Researcher: The target is a Leeia protein containing a restriction endonuclease domain, and this sequence may be just one domain of it.

Target: MRNPNTDILHVLERSDMIQFNGEYARPDFLYVPAEDEPSHPDDVVLEISVADDEVDFTLSELENAKPLGEGSYLLEDRGLLRCLSSAILH

Starting nanobody: EVQLVESGGGLVQPGGSLRLSCAASGVTFSNSRMGWFRQAPGKGREFVATHYDLRSGLRTNYADSVKGRFTISRDNAGNSVYLQMNSLRAEDTAVYYCLFRPLRRDPPEEEYEYWGQGTQVTVSS

Folding the sequences together gives this model.
Amino acid sequence: MRNPNTDILHVLERSDMIQFNGEYARPDFLYVPAEDEPSHPDDVVLEISVADDEVDFTLSELENAKPLGEGSYLLEDRGLLRCLSSAILH
Amino acid sequence: EVQLVESGGGLVQPGGSLRLSCAASGVTFSNSRMGWFRQAPGKGREFVATHYDLRSGLRTNYADSVKGRFTISRDNAGNSVYLQMNSLRAEDTAVYYCLFRPLRRDPPEEEYEYWGQGTQVTVSS
């Protein structure tokens, strides 16, 4: 069950730093579809750089994330993503 | 300062074509999303088209109502995005707005979403 107030795409849109599986990552690309924009679950919506590796995430992977609290999300089969932002820390 | 200037609107007959342009200044095009939205009188703003670059390639997306008739494109040399509108219908009558959203977050305090002033498209016989 997904809580709309903890939706990872909304939190990512307001984040300026992330951690992926404990490593700091640079967000290279984030795309949040408009409310009336048709979208497909396999669309890549997040691209990050982790220690010179490039990692991509699809819309379905992020929408199915389980919130763990304090900006952390468990991505099934992908691991842990932690969103860090000024808006979250206020 | 980021500025977006739309042009190319006008009056056209049903079945006709128009090409909208959005010239952007004060921006770096890399790692950014450009798009088009429209607003008909008395209605909310609706999504039309978007253009963005992934590392795996260029991506575009369209509202179902315009798919197959409209084409978004980008001039890498000129900092411009275009909307080619073919087979226009009365329902396409609206003010068309260009959107620019930078994807880089070096200043972390604020999301930037920039809109142009809009250009009127009227489809009438």

Numbering is sequential along each chain. Where does the nanobody sit?

Modeller: It covers the target's strand carrying Phe29, Leu30 and Tyr31, the loop after it, and an acidic patch of Asp28, Glu47, Glu54 and Asp56. All structures and outcomes here are computed, not measured. Each mutant edits the best binder so far, the current lead, and is compared with it.

Researcher: What does Arg101Gly do in CDR3?

Modeller: It is predicted to weaken binding greatly. Arg101 forms a salt bridge with the target's Glu13, which glycine cannot do. Glycine may also loosen the loop, and the mutant has no reliable pose.

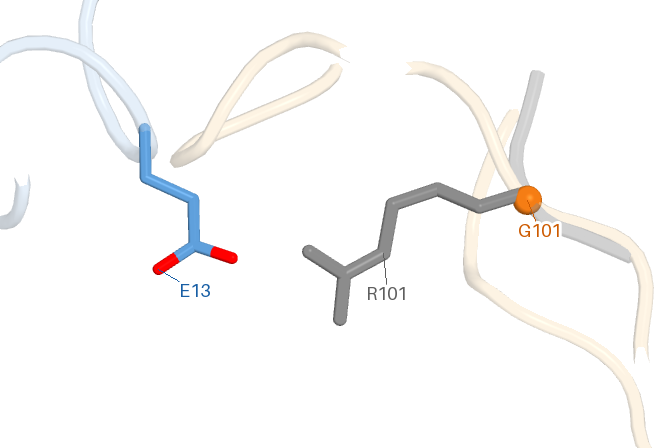
Arg101Gly beside the target's Glu13, with the old side chain gray, the new one orange and target residues blue. Here and below, any dashes link polar atoms that lie close in one sampled model; the discussion ignores those that don't recur across predictions.

Researcher: And Tyr52Asp, in CDR2?

Modeller: Predicted affinity decreases sharply. Tyr52 rests against the target's Phe29 and Tyr31. A short, charged aspartate probably suits those rings poorly, though no dependable pose emerges to check that.

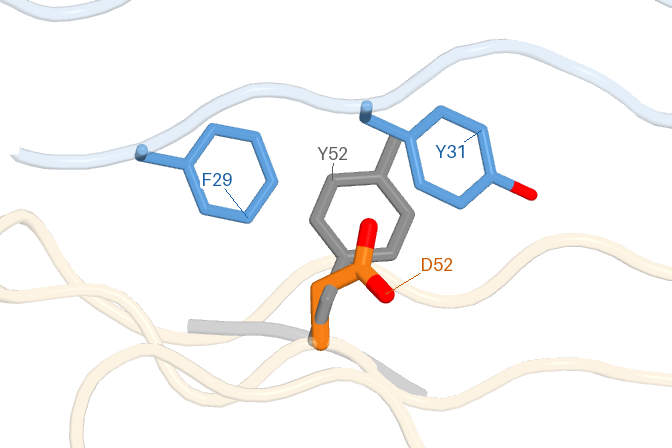
Tyr52Asp with the target's Phe29 and Tyr31.

Researcher: What about Arg55Tyr + Arg59Lys, both in CDR2?

Modeller: The pair is predicted to weaken binding severely, leaving the pose uncertain. Arg55 forms salt bridges with all four residues of the target's acidic patch, while Arg59 has no stable contact. Losing the charge at 55 is the likelier cause, but neither edit appears alone.

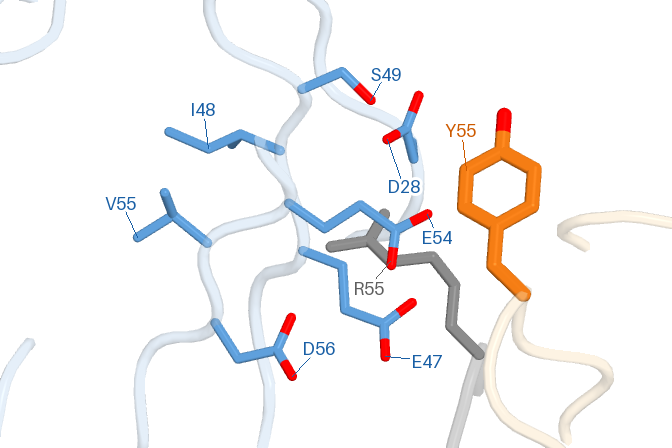
Arg55Tyr among the target's Asp28, Glu47, Glu54 and Asp56.

Researcher: How does Leu103Glu fare in CDR3?

Modeller: Predicted affinity is essentially unchanged, so the lead stays. Leucine lies against the target's Phe29 and Leu30, whereas glutamate only grazes Asp28. The binder's Arg33 also loses its hydrogen bond to the backbone of the target's Val32. Those contacts seem dispensable here.

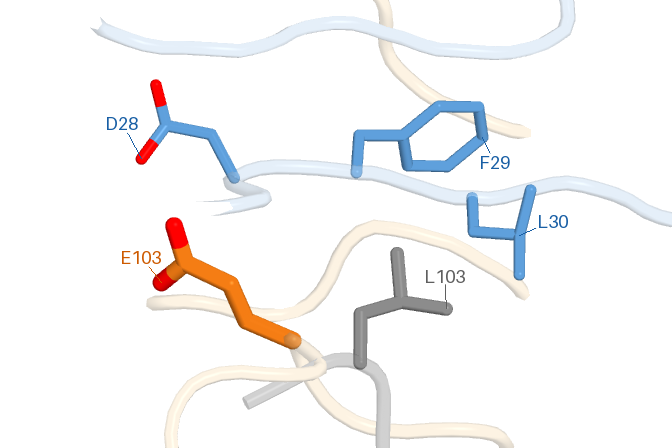
Leu103Glu near the target's Asp28, Phe29 and Leu30.

Researcher: What happens with Leu54Phe in CDR2?

Modeller: Predicted affinity decreases. Both side chains touch the target's Phe29, Val44 and Glu47, so the larger ring finds no new partner. The binder's Arg33 loses its hydrogen bond again, but the previous mutant tolerates that, so the contacts leave the decline unexplained.

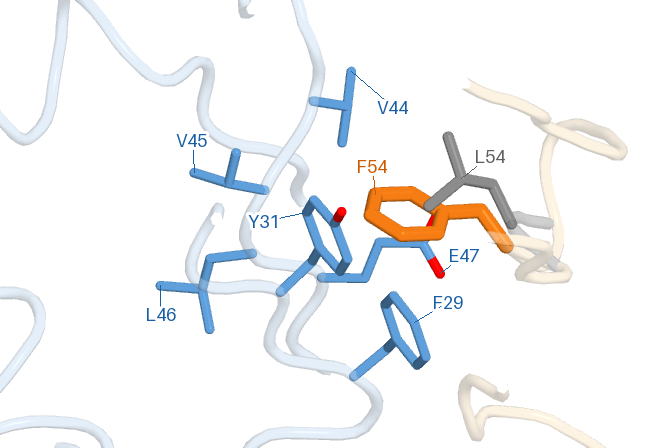
Leu54Phe with the target's Phe29, Val44 and Glu47.

Researcher: And Arg33Met + Leu54Ile, in CDR1 and CDR2?

Modeller: Together they are predicted to weaken binding, with no trustworthy pose. Arg33 leans on the target's Tyr31 and hydrogen-bonds to the Val32 backbone. Methionine lacks that donor, and isoleucine branches closer to the backbone than leucine. Either could be responsible.

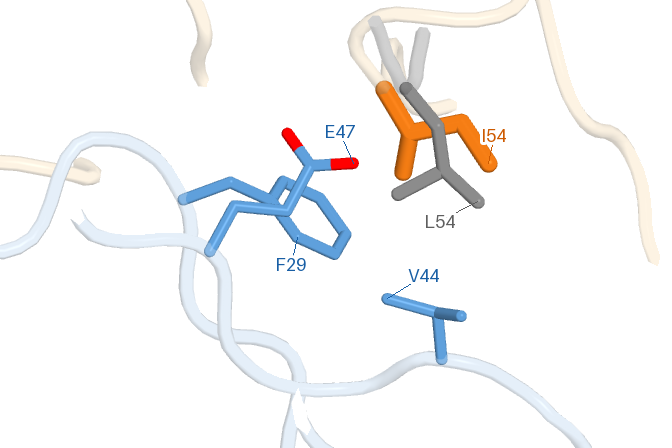
Leu54Ile beside the target's Phe29, Val44 and Glu47.

Researcher: What comes of Arg33Tyr + Tyr52Phe?

Modeller: Predicted affinity decreases steeply, and the pose is unresolved. Both original residues touch the target's Tyr31. A rigid ring at 33 might crowd it, while position 52 loses its hydroxyl, but the effects cannot be separated.

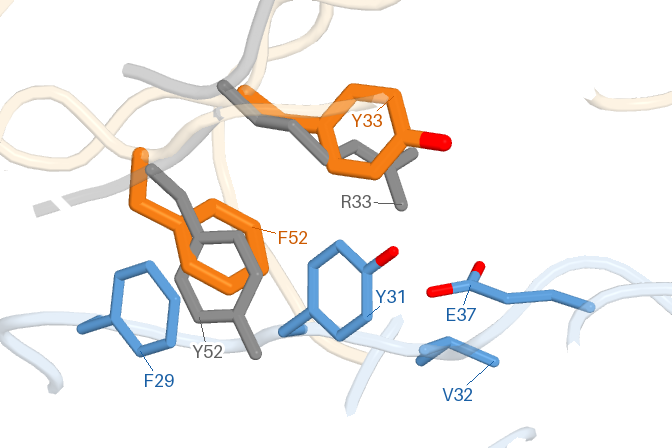
Arg33Tyr + Tyr52Phe near the target's Phe29, Tyr31 and Val32.

Researcher: What about Arg33Gln alone?

Modeller: It is predicted to weaken binding greatly, with no settled pose. Glutamine is shorter and neutral, and may not reproduce arginine's fit against the target's Tyr31 and Val32. That doesn't establish a need for arginine itself.

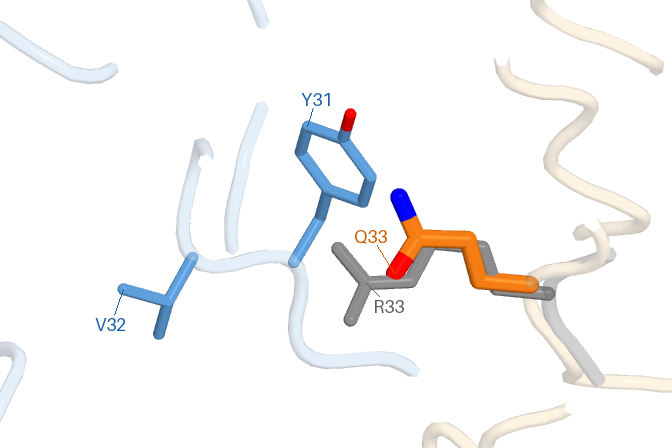
Arg33Gln with the target's Tyr31 and Val32.

Researcher: How about Asp53Asn + Arg55Leu in CDR2?

Modeller: Predicted affinity decreases sharply, and the placement is uncertain. Asp53 only brushes the target's Phe29, so suspicion falls on Arg55Leu, which would face the acidic patch with neither a charge nor a side-chain hydrogen-bond donor.

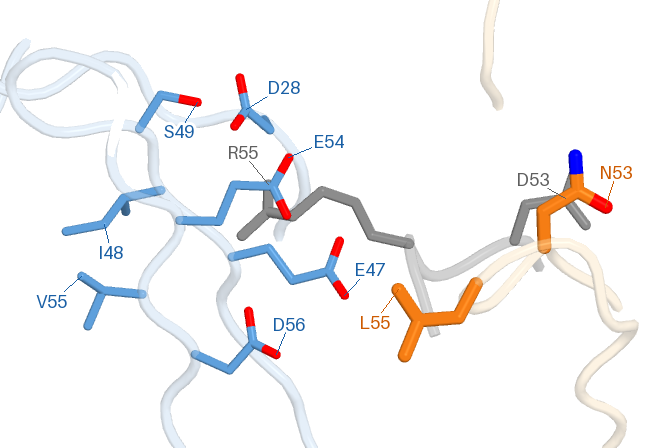
Asp53Asn + Arg55Leu near the target's Asp28, Glu47, Glu54 and Asp56.

Researcher: What does Glu109Phe do in CDR3?

Modeller: It is predicted to strengthen binding, and this mutant becomes the current lead. Neither side chain holds a steady contact with the target, so contacts don't explain the gain. Removing a negative charge near an acidic protein may help.

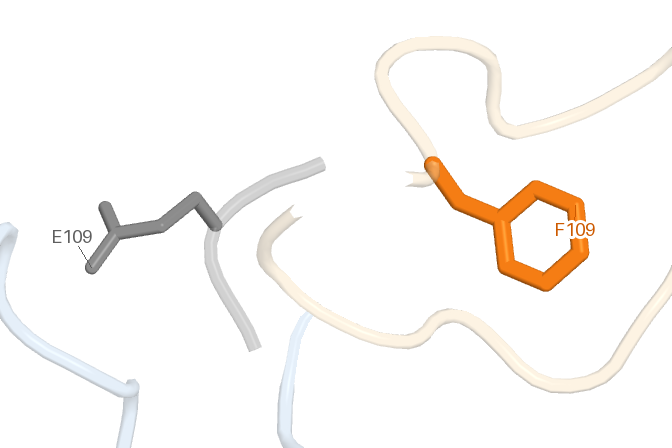
Glu109Phe, with no target residue close enough to draw.

Researcher: And Arg33Ala in CDR1 with three CDR3 edits, making Arg33Ala + Arg104Ala + Arg105Phe + Tyr112Arg?

Modeller: Predicted affinity increases, and all four are carried forward. The pose shifts. Arg105 has no lasting contact, but Phe105 nestles among the target's Leu12, Pro27, Asp28, Phe29, Leu30 and Leu46, a largely hydrophobic site suited to a ring. Ala104 meets the target's Phe29, where Arg104 only skims Asp16. Ala33 keeps the target's Tyr31 but gives up Phe29 and a hydrogen bond, now to the Leu30 backbone. Position 112 trades packing on the target's Arg14 for a glancing touch on Glu13.

The binder's Ser56 also gains a backbone hydrogen bond to the target's Glu47, while Tyr52 and Leu54 leave the target's Phe29. Burying Phe105 is a plausible source of the gain, but no edit is isolated.

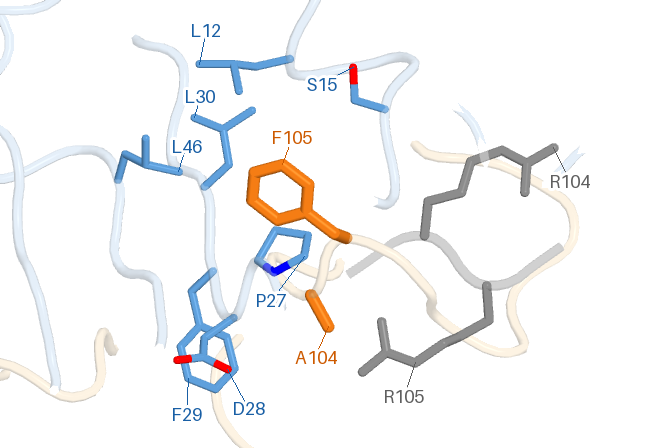
Arg104Ala + Arg105Phe with the target's Leu12, Pro27, Phe29, Leu30 and Leu46.

Researcher: What about Tyr52His + Asp106Lys, in CDR2 and CDR3?

Modeller: They are predicted to weaken binding substantially. His52 keeps tyrosine's contact with the target's Tyr31 and adds Phe29, while neither residue at 106 engages the target. Elsewhere, the binder's Thr50 switches its hydrogen bond from the target's Tyr31 to Glu37, and the binder's Phe47 leaves the target's Ala34. These mixed changes don't readily explain so large a loss.

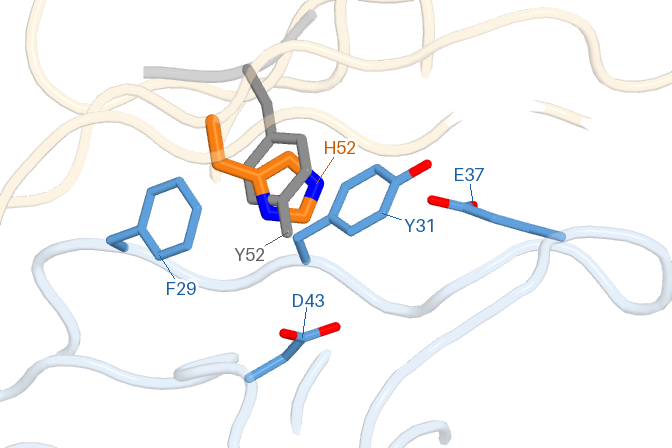
Tyr52His near the target's Phe29, Tyr31 and Glu37.

Researcher: How does Arg101Val fare?

Modeller: Predicted affinity decreases greatly, with no reliable pose. In the current lead, Arg101 hydrogen-bonds to the backbone of the target's Val32. Valine, like glycine, lacks the reach and charge, which suggests those matter beyond any particular partner.

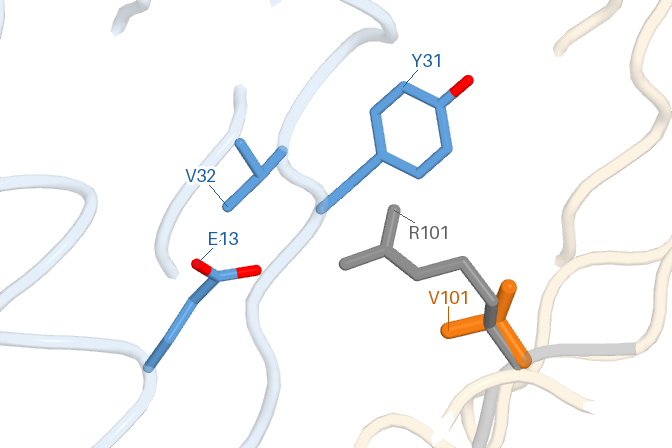
Arg101Val with the target's Glu13, Tyr31 and Val32.

Researcher: And Tyr52Trp + Arg55Phe + Ser56Ala + Phe105Val?

Modeller: This set is predicted to weaken binding severely, and no convincing pose remains. It adds bulk against the target's Tyr31, removes the charge facing the acidic patch, deletes a hydroxyl beside Glu47 and shrinks the side chain in the hydrophobic site. Any of these could contribute.

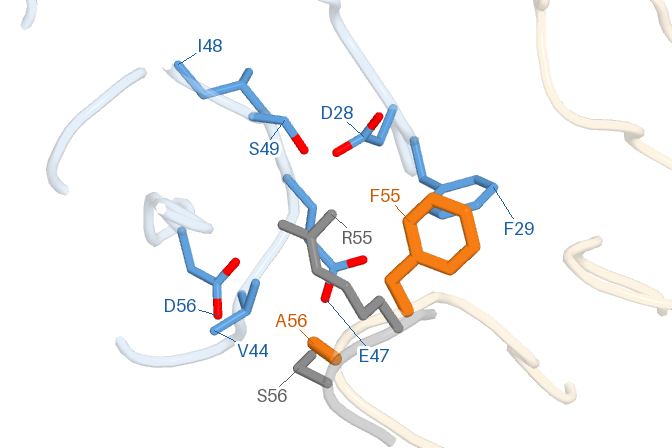
Arg55Phe + Ser56Ala near the target's Asp28, Glu47 and Asp56.

Researcher: What happens with Arg55Thr + Leu103Met?

Modeller: Predicted affinity decreases sharply. Thr55 hydrogen-bonds to the target's Glu47 and Glu54, but arginine's salt bridges are gone. Met103 touches the target's Asp28, giving up leucine's packing on Phe29, Leu30 and Tyr31 and its backbone hydrogen bond with Leu30. Neutral hydrogen bonds may be a poor substitute for charge, though either edit could be costly.

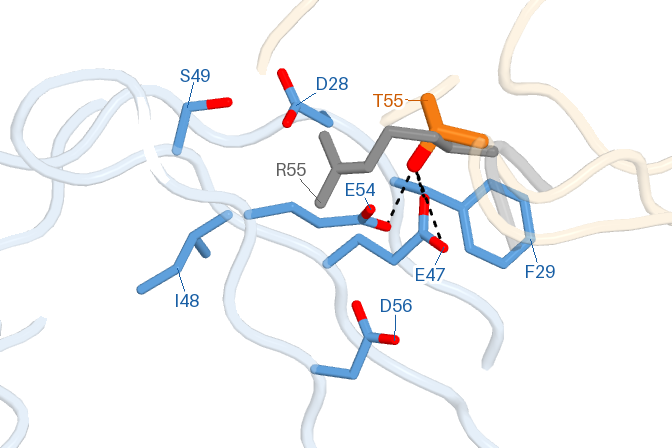
Arg55Thr among the target's Asp28, Glu47, Glu54 and Asp56.

Researcher: What about Pro102Asn + Pro107Val in CDR3?

Modeller: The pair is predicted to strengthen binding and joins the current lead. Neither position steadily touches the target, before or after. Elsewhere, the binder's Leu54 gains the target's Val45, and framework Asn61 gains packing on the target's Glu37 and a hydrogen bond to His40. Prolines restrict the backbone, so replacing them may let the binder settle more comfortably.

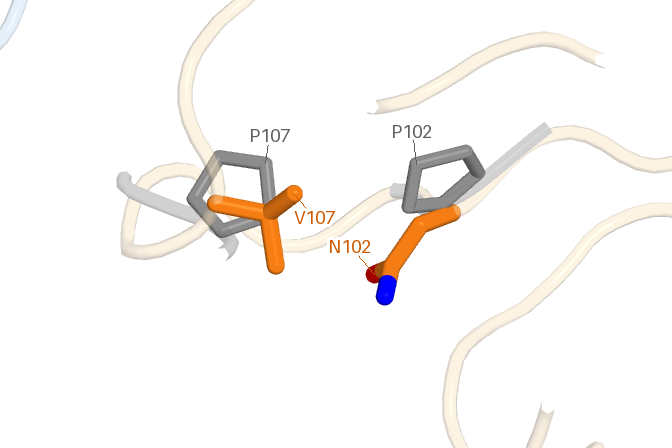
Pro102Asn + Pro107Val, with no target residue within drawing range.

Researcher: And Ala33Pro + Ser56Tyr?

Modeller: Predicted affinity decreases greatly, and the pose is uncertain. Ala33 touches the target's Tyr31, while Ser56 fits against Val44 and hydrogen-bonds to Glu47. Proline might distort CDR1, or tyrosine might be too bulky for serine's place.

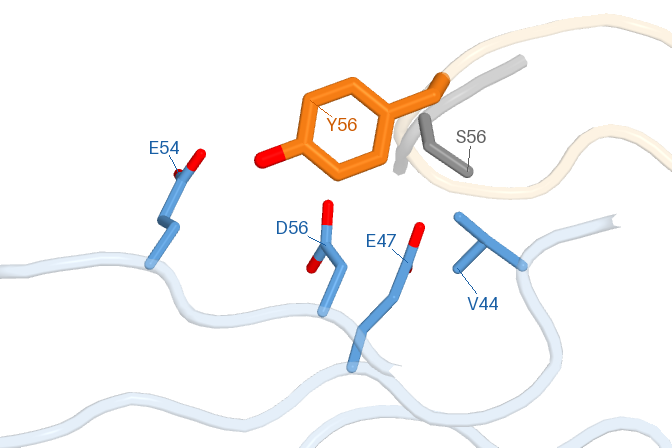
Ser56Tyr beside the target's Val44 and Glu47.

Researcher: How does Leu54Asp + Arg55Ser + Arg101Asn + Phe105Tyr do?

Modeller: It is predicted to weaken binding severely, leaving no dependable pose. Asp54 would put a negative charge by the target's Val44, Val45 and Glu47, Ser55 cannot form salt bridges, and Tyr105 brings a hydroxyl to the hydrophobic site. Arg101 only grazes the target's Val32 in this lead. The blame cannot be divided.

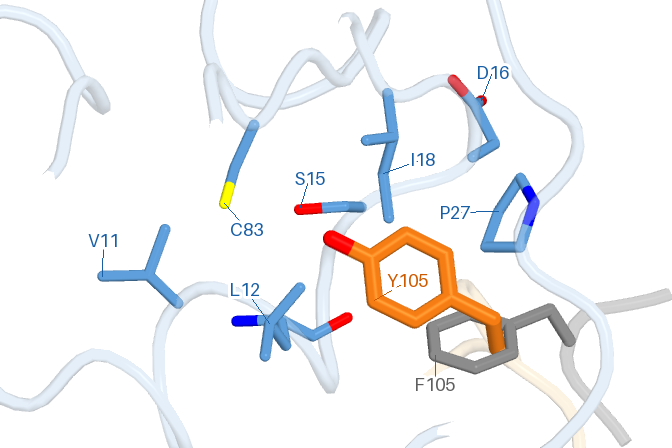
Phe105Tyr near the target's Leu12, Ser15 and Pro27.

Researcher: Which design is best overall?

Modeller: The one carrying Arg33Ala + Pro102Asn + Arg104Ala + Arg105Phe + Pro107Val + Glu109Phe + Tyr112Arg. Its predicted affinity is far above the start's, and its interface is modelled with confidence. Here Phe109 does reach the target, resting on Glu13 and Arg14.

Final nanobody: EVQLVESGGGLVQPGGSLRLSCAASGVTFSNSAMGWFRQAPGKGREFVATHYDLRSGLRTNYADSVKGRFTISRDNAGNSVYLQMNSLRAEDTAVYYCLFRNLAFDVPFEEREYWGQGTQVTVSS

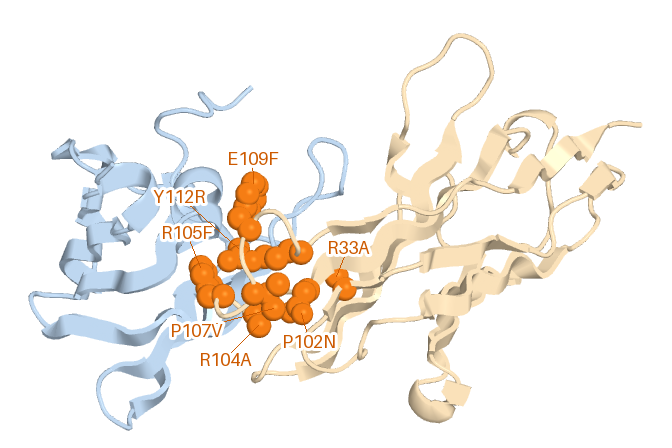
The whole final complex, with the target pale blue, the binder pale orange and side chains that differ from the start as orange spheres.

Researcher: So what does this target want from a binder?

Modeller: The predictions favor arginine at binder position 55, facing the target's Asp28, Glu54 and Asp56. Every mutant replacing it fares far worse, although each carries other edits. They also favor a hydrophobic ring at 105, by the target's Leu12, Pro27, Phe29, Leu30 and Leu46, with the binder's Leu103 and Phe105 backbones hydrogen-bonded to that strand.

Around these, the favored binder has Tyr52 and a small Ala33 against the target's Tyr31, and Leu54 and a compact, polar Ser56 by the target's Val44 and Glu47. Alanine at 33 is supported only alongside its accompanying CDR3 edits. Framework Phe37, Phe47 and Asn61 hold the target's loop from Ala34 to His40. Arg101 is worth keeping despite its shifting contacts, and the predictions prefer phenylalanine to glutamate at 109 and a CDR3 without the prolines at 102 and 107.

They argue against a neutral residue at 55, aspartate at 52, phenylalanine at 54, and glycine or valine at 101.